Reading mutations in a nanobody against aminodeoxychorismate lyase

The target is aminodeoxychorismate lyase from the Microgenomates group, or possibly one domain of it: MELELAAKKAGLTQVEIITLASIIERESKGGKDSPIIAGILLKRWREGWPLQADATVQYALANQRNSMGKDWQEVDWWPTKLTKDDLKINSPYNTYQYKGLPPGPICNPGLASIEAIIYPQETDYWFYLSNSQGKIHYAKTAEEHSENIEKYLK

The starting nanobody, numbered sequentially rather than by an antibody scheme: QVQLQESGGGLVQPGGSLRLSCAASGDLSNMDIVGWYRQAPGHQRELVAVKFAGDYTEYTESVKGRFTISRDNARKMVYLQMNSLKPEDTAVYYCNAVQFYGLSVFGDYDNYWGQGTQVTVSS

Computed backbone of the complex, before any changes:
Amino acid sequence: MELELAAKKAGLTQVEIITLASIIERESKGGKDSPIIAGILLKRWREGWPLQADATVQYALANQRNSMGKDWQEVDWWPTKLTKDDLKINSPYNTYQYKGLPPGPICNPGLASIEAIIYPQETDYWFYLSNSQGKIHYAKTAEEHSENIEKYLK
Amino acid sequence: QVQLQESGGGLVQPGGSLRLSCAASGDLSNMDIVGWYRQAPGHQRELVAVKFAGDYTEYTESVKGRFTISRDNARKMVYLQMNSLKPEDTAVYYCNAVQFYGLSVFGDYDNYWGQGTQVTVSS
Repeated sequence: MELELAAKKAGLTQVEIITLASIIERESKGGKDSPIIAGILLKRWREGWPLQADATVQYALANQRNSMGKDWQEVDWWPTKLTKDDLKINSPYNTYQYKGLPPGPICNPGLASIEAIIYPQETDYWFYLSNSQGKIHYAKTAEEHSENIEKYLK
Repeated sequence: QVQLQESGGGLVQPGGSLRLSCAASGDLSNMDIVGWYRQAPGHQRELVAVKFAGDYTEYTESVKGRFTISRDNARKMVYLQMNSLKPEDTAVYYCNAVQFYGLSVFGDYDNYWGQGTQVTVSS
């Protein structure tokens, strides 16, 4: 009820909120990071950037393997490096290949992720990454993001 | 693999204009970010302009309103239109393209630079 009114005030449909929240759910462990990541994703969406959310590619890969009858128990959603070829997967869920939101949610999001989309933190950040411990590092520029990759992922 | 080559530099009088071109040898459409940087003698290389895959562009303050970055993925070109040139714009200008892989837990990137083209603004 409060969420429906807040969604209307934010100018988002319930489907848009749930879809974005499902990405937050898979990209964040919660806390203060969820509103910041929400701010980044909303800004990218509104400015016409691809969201480039790894979780949407992981979801697309899982769907493709399911339709091929592969054993999903072997799929490691954490911490698996995506390849350049994985980022090219032909799926409307692939936010590296298609601008805008995926066609629908990639999971059932929790309330905190929904609230993060309704009450996002305004931010100058355009990028984020998560190290193997789940800590999120943010960046305003390509140079800062490349430095974060070098420092925290390599 | 992408190789970048700049052209269009040269000597120009204050108030003049130049258009820098950057030809890519590979597929430019997958680049998340294209940009122009410059380096004057005795200074560190600095950002001039950046254009993302979307409509977002960013310029260093000193060139806002005077310079315009654009990209043509079909022709594999990045451009920098430089108007109202000033002596302080004198530098070697470098074309840059970046592709990021993974925006979360597992990130990597390819970072490509051209060889540079000299722009000299003097009377």

All structures and binding changes here are a computational model's predictions, not laboratory observations.

Problem: Is I33L+S104F+G107F predicted to strengthen the binder's hold on the target?

Solution: No, predicted binding gets much weaker, and the starting design remains the parent. In the parent, Ile33 rests against the target's Phe127 and Ala142, Ser104 hydrogen-bonds to its Asp54 and Ser130, and Gly107 grazes its Ile149, Leu153 and Lys154. The variant cannot be placed reliably. Lost serine bonding or crowding by the new rings could be responsible, but no single mutation can be blamed.

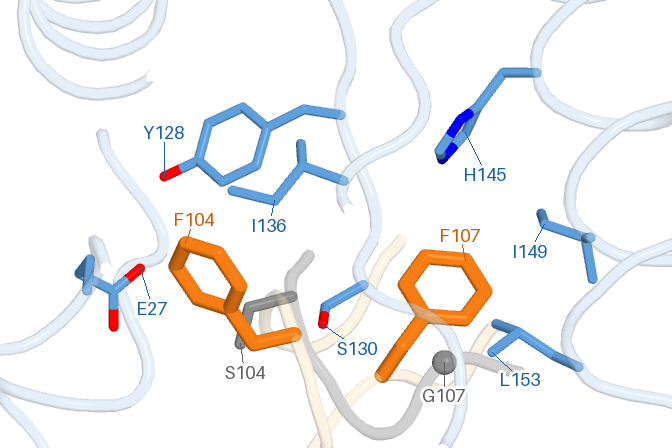
S104F and G107F near target Tyr128, Ser130, Ile149 and Leu153, with old side chains gray, new ones orange and target residues blue. The close-ups each come from a single predicted structure, whose polar contacts are dashed; the text follows the consensus of the predictions, so the two can differ.

Problem: How would you describe the predicted impact of Y101N on binding?

Solution: Strongly negative, most likely. Binder Tyr101, in the CDR3 loop, lies against target Lys84 and Leu87, whereas the asparagine variant has no dependable binding position. A short polar side chain probably cannot cover the leucine and the hydrocarbon stretch of the lysine as a ring does.

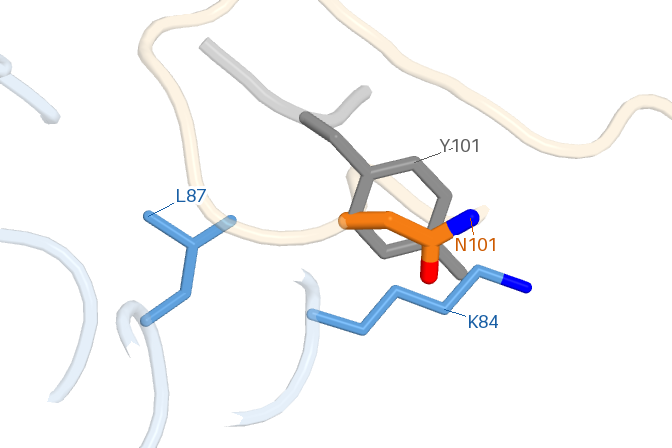
Y101N, overlaid on the parent's pose, beside target Lys84 and Leu87.

Problem: What is the expected affinity change for the V98W variant?

Solution: A large increase, and this variant becomes the parent. Binder Val98 in CDR3 makes no lasting contact, but tryptophan reaches Ala142, Glu143 and Ser146 on a target helix. Covering this surface with a broad ring plausibly explains the gain. Binder Asp32 and Ile33 also pick up target Trp49, while binder Leu103 leaves target His145 and binder Asp110 loses its salt bridge to target Lys84.

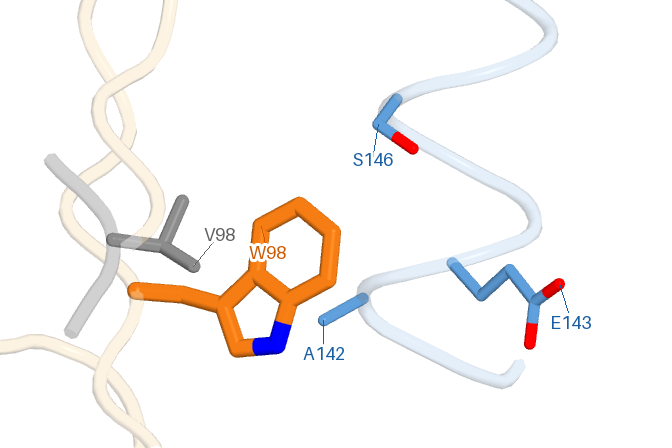
V98W with target Ala142, Glu143 and Ser146.

Problem: Does Y109T tend to improve or spoil modelled binding?

Solution: It tends to spoil it. Binder Tyr109 in CDR3 lies along target Ser146, Ile149 and Glu150, hydrogen-bonding to the glutamate. Threonine keeps only Ser146, and binder Phe100 loses touch with target Ser146 and Ile149. Although threonine also has a hydroxyl, it seems too short to span this face of the helix.

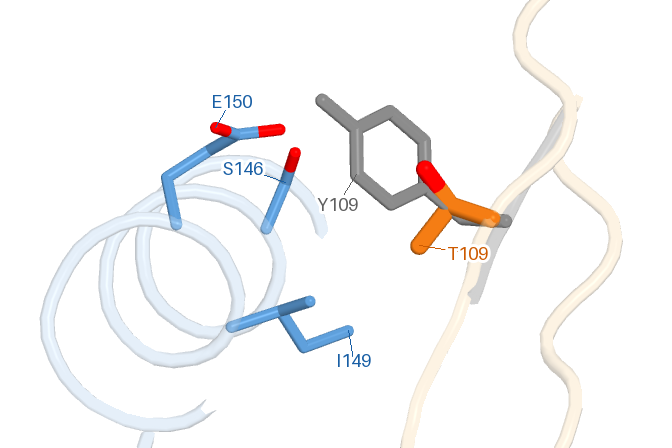
Y109T with target Ser146, Ile149 and Glu150.

Problem: Is Y101F+L103F+V105T expected to increase affinity for the target?

Solution: Yes, an increase is expected, and these CDR3 mutations all enter the parent. Binder Phe101 still meets target Lys84 and Leu87, suggesting that the tyrosine hydroxyl is dispensable. Binder Thr105 hydrogen-bonds to the backbone of target Thr80, which a valine side chain cannot do. Binder Leu103 sits against target Arg44, Gln52, Phe127 and Tyr128, whereas Phe103 makes only light contacts here. Which mutation brings the gain is unresolved.

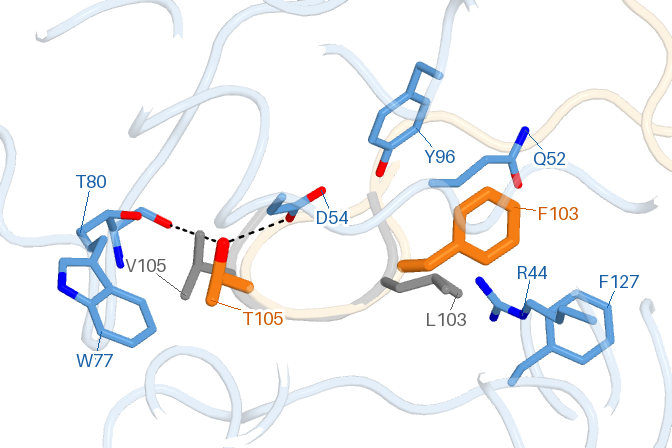
L103F and V105T among target Arg44, Gln52, Asp54, Thr80, Tyr96 and Phe127.

Problem: Does G54S strengthen the binder's predicted hold on the target?

Solution: No, predicted binding gets weaker. Binder Gly54 in CDR2 only skims target Glu47, Gly48 and Trp49. Serine presses against them and hydrogen-bonds to the Glu47 backbone, but neighbouring binder Asp55 loses its own backbone bond to that residue. The bond from binder Thr105 to target Thr80 also goes. Glycine may permit a loop shape that is worth more than the added contacts.

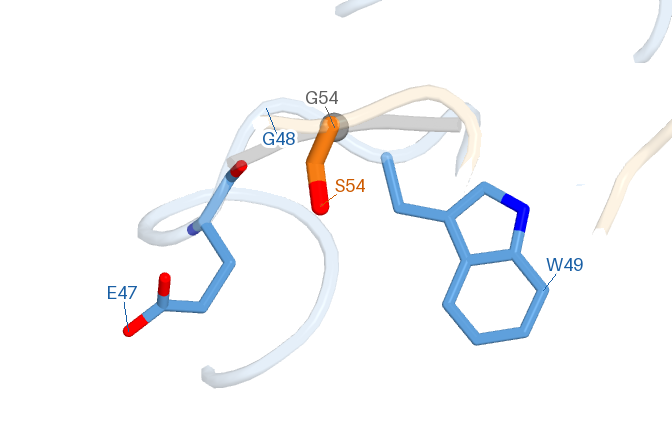
G54S with target Glu47, Gly48 and Trp49.

Problem: How would you describe the computed impact of F52L+F101L+G107H on binding?

Solution: Very negative, most likely. The leucines keep the target partners of the rings they replace: Trp49 and Trp126 for binder position 52, Lys84 and Leu87 for 101. Binder His107 settles against target Leu129, Ile149 and Leu153, where glycine hardly makes contact. Meanwhile, binder Tyr56 and Asp108 lose packing against target Glu47 and Lys84, respectively. These contacts do not readily explain so large a drop.

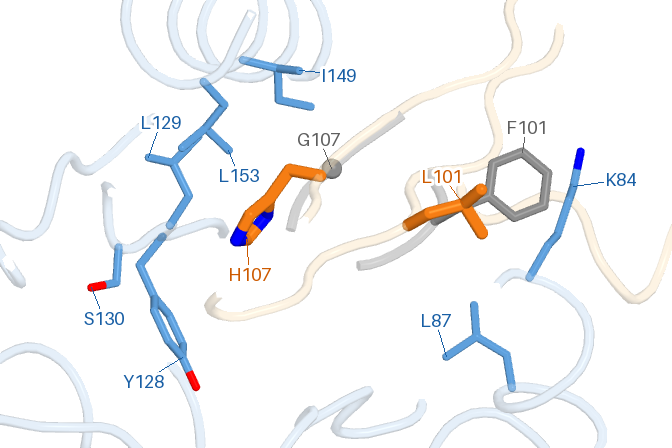
G107H and F101L with target Lys84, Leu87, Leu129, Ile149 and Leu153.

Problem: What affinity change is expected for F52Y+F103Y+Y109D?

Solution: A large decrease. Binder Tyr52 keeps target Trp49 and trades Trp126 for Phe127, while binder Tyr103 turns light contacts into hydrogen bonds with target Gln52, Asp54 and Ser130. Binder Asp109 bonds to target Ser146 but gives up the tyrosine's packing and its bond to target Glu150. Losing that ring and placing a negative charge near a glutamate is a plausible cause, consistent with Y109T, though it is not isolated here.

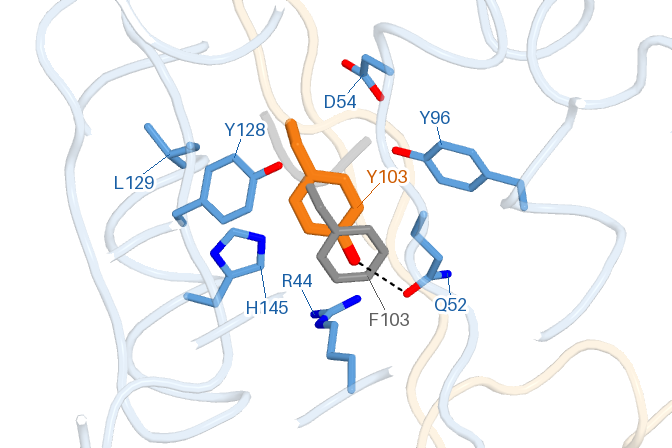
F103Y with target Gln52, Asp54, Tyr96 and His145.

Problem: Could you say whether G54Y tends to improve or spoil predicted binding?

Solution: It tends to spoil it. Unlike glycine, tyrosine makes firm contact with target Gly48, Trp49, Pro50 and Lys99, yet the backbone bond between binder Asp55 and target Glu47 disappears again. A small and a large side chain now share this loss, which suggests that the loop depends on glycine's backbone freedom.

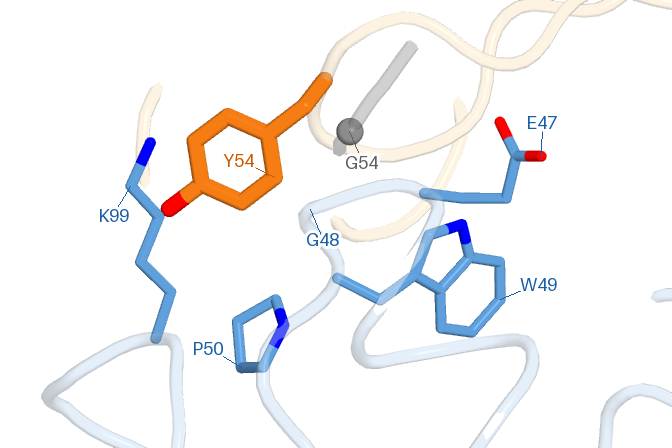
G54Y with target Glu47, Gly48, Trp49, Pro50 and Lys99.

Problem: Is D108V expected to raise the binder's affinity?

Solution: No; a decrease is expected. In the parent, CDR3 residue Asp108 forms salt bridges with target Lys84 and Lys154. Valine is uncharged and merely brushes target Ile149, so it apparently gives up the attraction to the lysines with little hydrophobic burial in return.

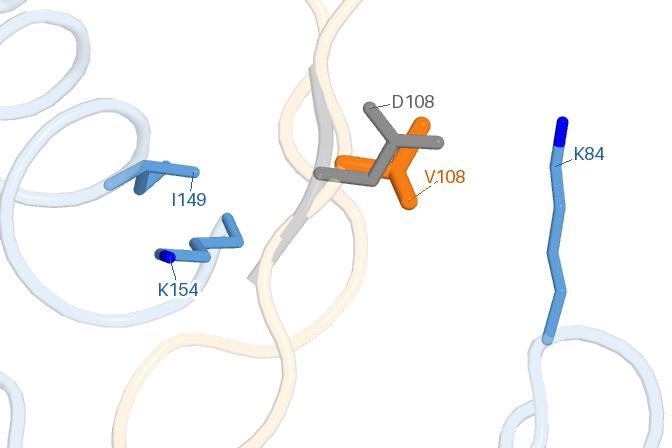
D108V with target Lys84, Ile149 and Lys154.

Problem: Does F52L+F100V+F103V tighten the modelled hold on the target?

Solution: No, modelled binding gets far weaker. Binder Phe100 nestles among target Phe127, Ala142, His145, Ser146 and Ile149, of which valine reaches only Phe127. Binder Leu52 keeps target Trp49 and Trp126, binder position 103 stays lightly engaged, and binder Thr105 loses its bond to target Thr80. The space left unfilled at 100 is the likeliest cause, although the other mutations may contribute.

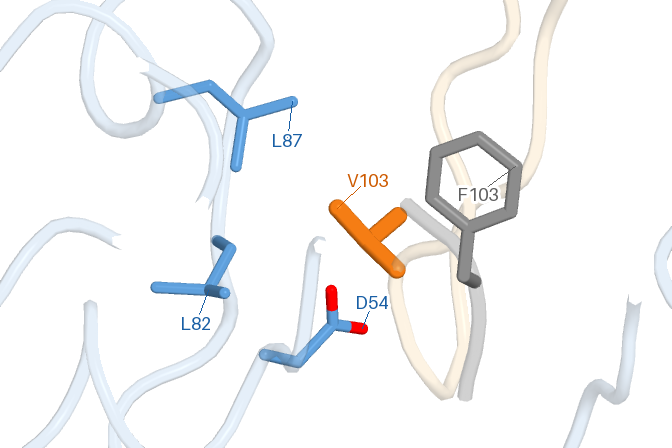
F103V, with the parent overlaid on the variant's pose, near target Asp54, Leu82 and Leu87.

Problem: How would you describe the predicted effect of W98G on binding?

Solution: Severely negative, most likely. Glycine removes the ring that covers target Ala142, Glu143 and Ser146, and no trustworthy arrangement of the complex emerges. It may also make CDR3 floppier. Together with V98W, this points to binder Trp98 as an anchor.

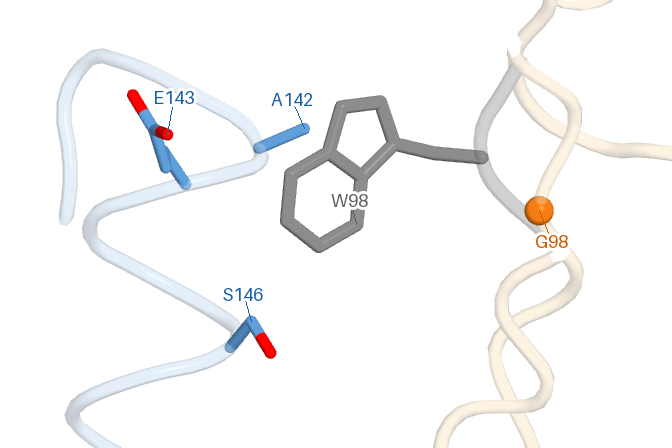
W98G with target Ala142, Glu143 and Ser146.

Problem: What is the expected affinity change for T105S?

Solution: None to speak of, so the parent keeps Thr105. The threonine hydrogen-bonds to the backbone of target Thr80, while serine bonds to target Asp54 instead. One polar interaction seems to stand in for another, and threonine's extra methyl group appears to matter little.

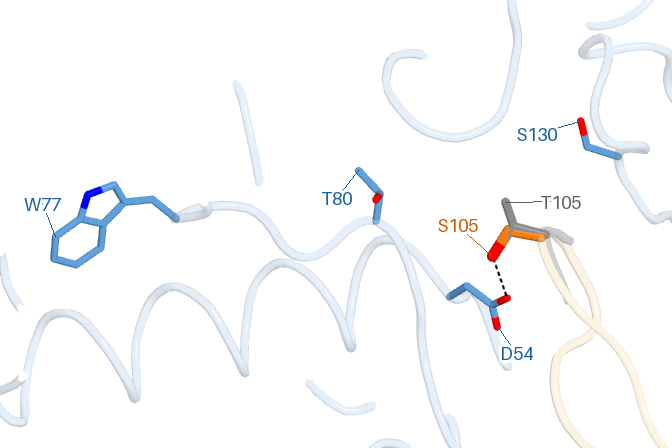
T105S with target Asp54, Trp77, Thr80 and Ser130.

Problem: Would D32S tend to improve or spoil computed binding?

Solution: It tends to spoil it. Binder Asp32 in CDR1 leans on target Trp49 and hydrogen-bonds to target Gln52. Serine scarcely reaches the glutamine, and the bond from binder Thr105 to target Thr80 is lost too. Aspartate's longer reach and its carboxylate, a good hydrogen-bond acceptor, probably suit the glutamine amide better.

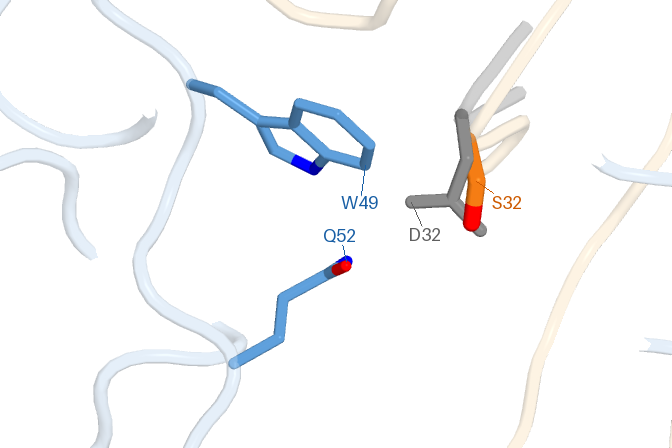
D32S with target Trp49 and Gln52.

Problem: Is Y56L expected to increase affinity?

Solution: No; a decrease is expected. Binder Tyr56 in CDR2 contacts target Glu47 and Trp126, and leucine retains only the tryptophan. Binder Ile33 and Phe52 also come away from target Phe127 and Trp126, respectively. The flat tyrosine ring may therefore help to seat its neighbours as well as making contacts of its own.

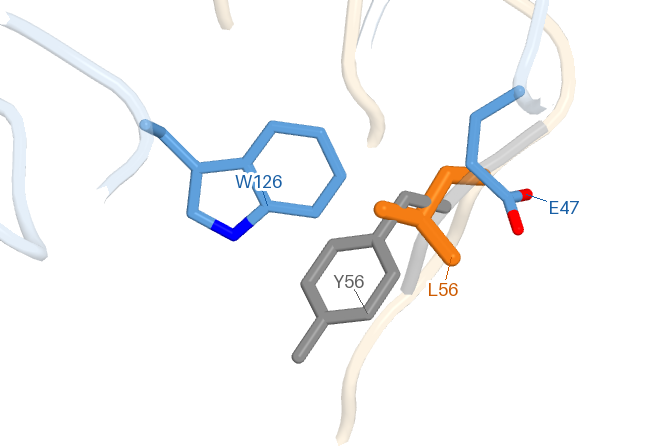
Y56L with target Glu47 and Trp126.

Problem: Does F101M strengthen predicted binding to the target?

Solution: No, predicted binding gets weaker. Methionine touches target Lys84 and Leu87 just as phenylalanine does, though binder Thr105 loses its bond to target Thr80. The contacts alone explain little. A rigid ring may fit this patch better than a flexible chain, an inference that also agrees with the asparagine and leucine variants.

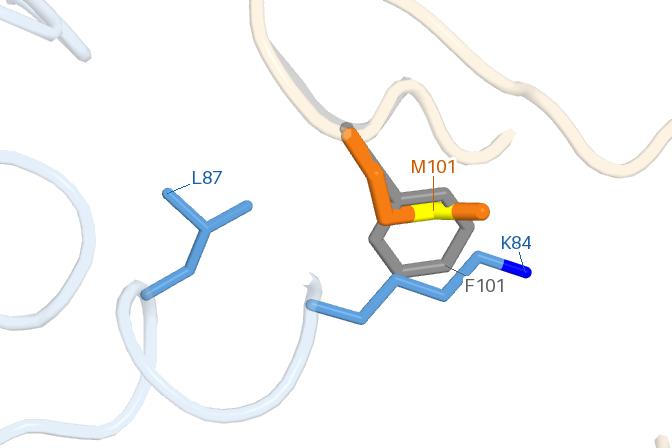
F101M with target Lys84 and Leu87.

Problem: How would you describe the modelled impact of F52S on binding?

Solution: Positive, most likely, and the mutation is kept. Binder Phe52 in CDR2 contacts target Trp49 and Trp126, while serine keeps only Trp49. Around it, the backbone of binder Ala53 gains a hydrogen bond to target Lys99, and binder Tyr56 shifts its packing from target Glu47 to Trp49. The smaller residue may let the loop settle more comfortably. That apparently outweighs binder Ile33 leaving target Phe127, binder Thr105 releasing target Thr80, and binder Asp55 nearing the like charge of target Glu47.

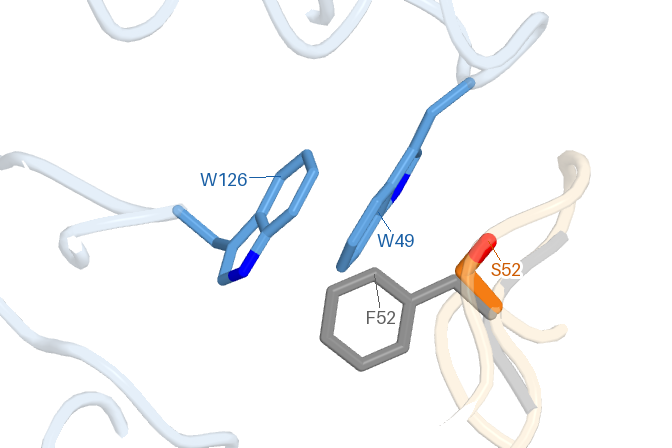
F52S with target Trp49 and Trp126.

The best design overall carries F52S+V98W+Y101F+L103F+V105T. Its interface is modelled with confidence, and it is predicted to bind far better than the starting nanobody.

Its sequence is: QVQLQESGGGLVQPGGSLRLSCAASGDLSNMDIVGWYRQAPGHQRELVAVKSAGDYTEYTESVKGRFTISRDNARKMVYLQMNSLKPEDTAVYYCNAWQFFGFSTFGDYDNYWGQGTQVTVSS

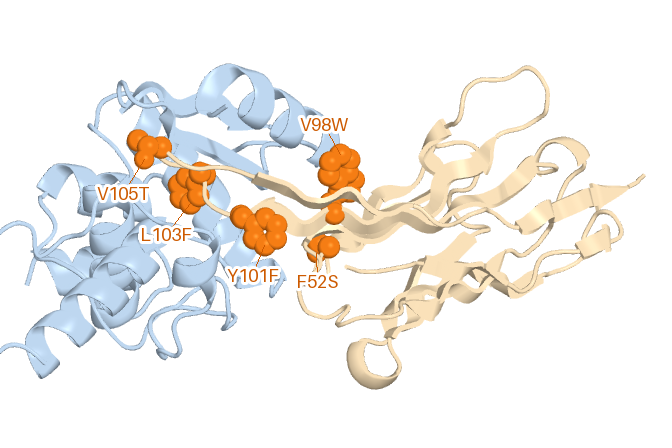
The whole final complex, with the target pale blue, the binder pale orange and the side chains that differ from the start as orange spheres.

Against this target, the predictions favor aromatic side chains in CDR3. The binder's Trp98, Phe100 and Tyr109 cover the target helix from Ala142 to Glu150, and its Phe101 covers target Lys84 and Leu87. Single mutations support the rings at 98, 101 and 109, while the case for Phe100 rests on its contacts and a combined variant. In the final complex, binder Phe103 is well seated against target residues including Tyr128 and Leu129, though its own contribution is never isolated.

Around these rings, the predictions favor matched polar groups: binder Asp108 for target Lys84 and Lys154, binder Asp32 for target Gln52, and either threonine or serine at binder position 105. In CDR2 they favor a small serine at 52, tyrosine at 56 and glycine at 54, which appears to preserve the backbone bond to target Glu47.

The changes to avoid are shrinking the CDR3 rings, removing those aspartates and adding a side chain at binder position 54. Bulk at binder positions 104 and 107 is also suspect, although it is tested only in combinations. Extra contacts at one residue do not ensure better predicted binding, so judge each mutation by what happens to its neighbours too.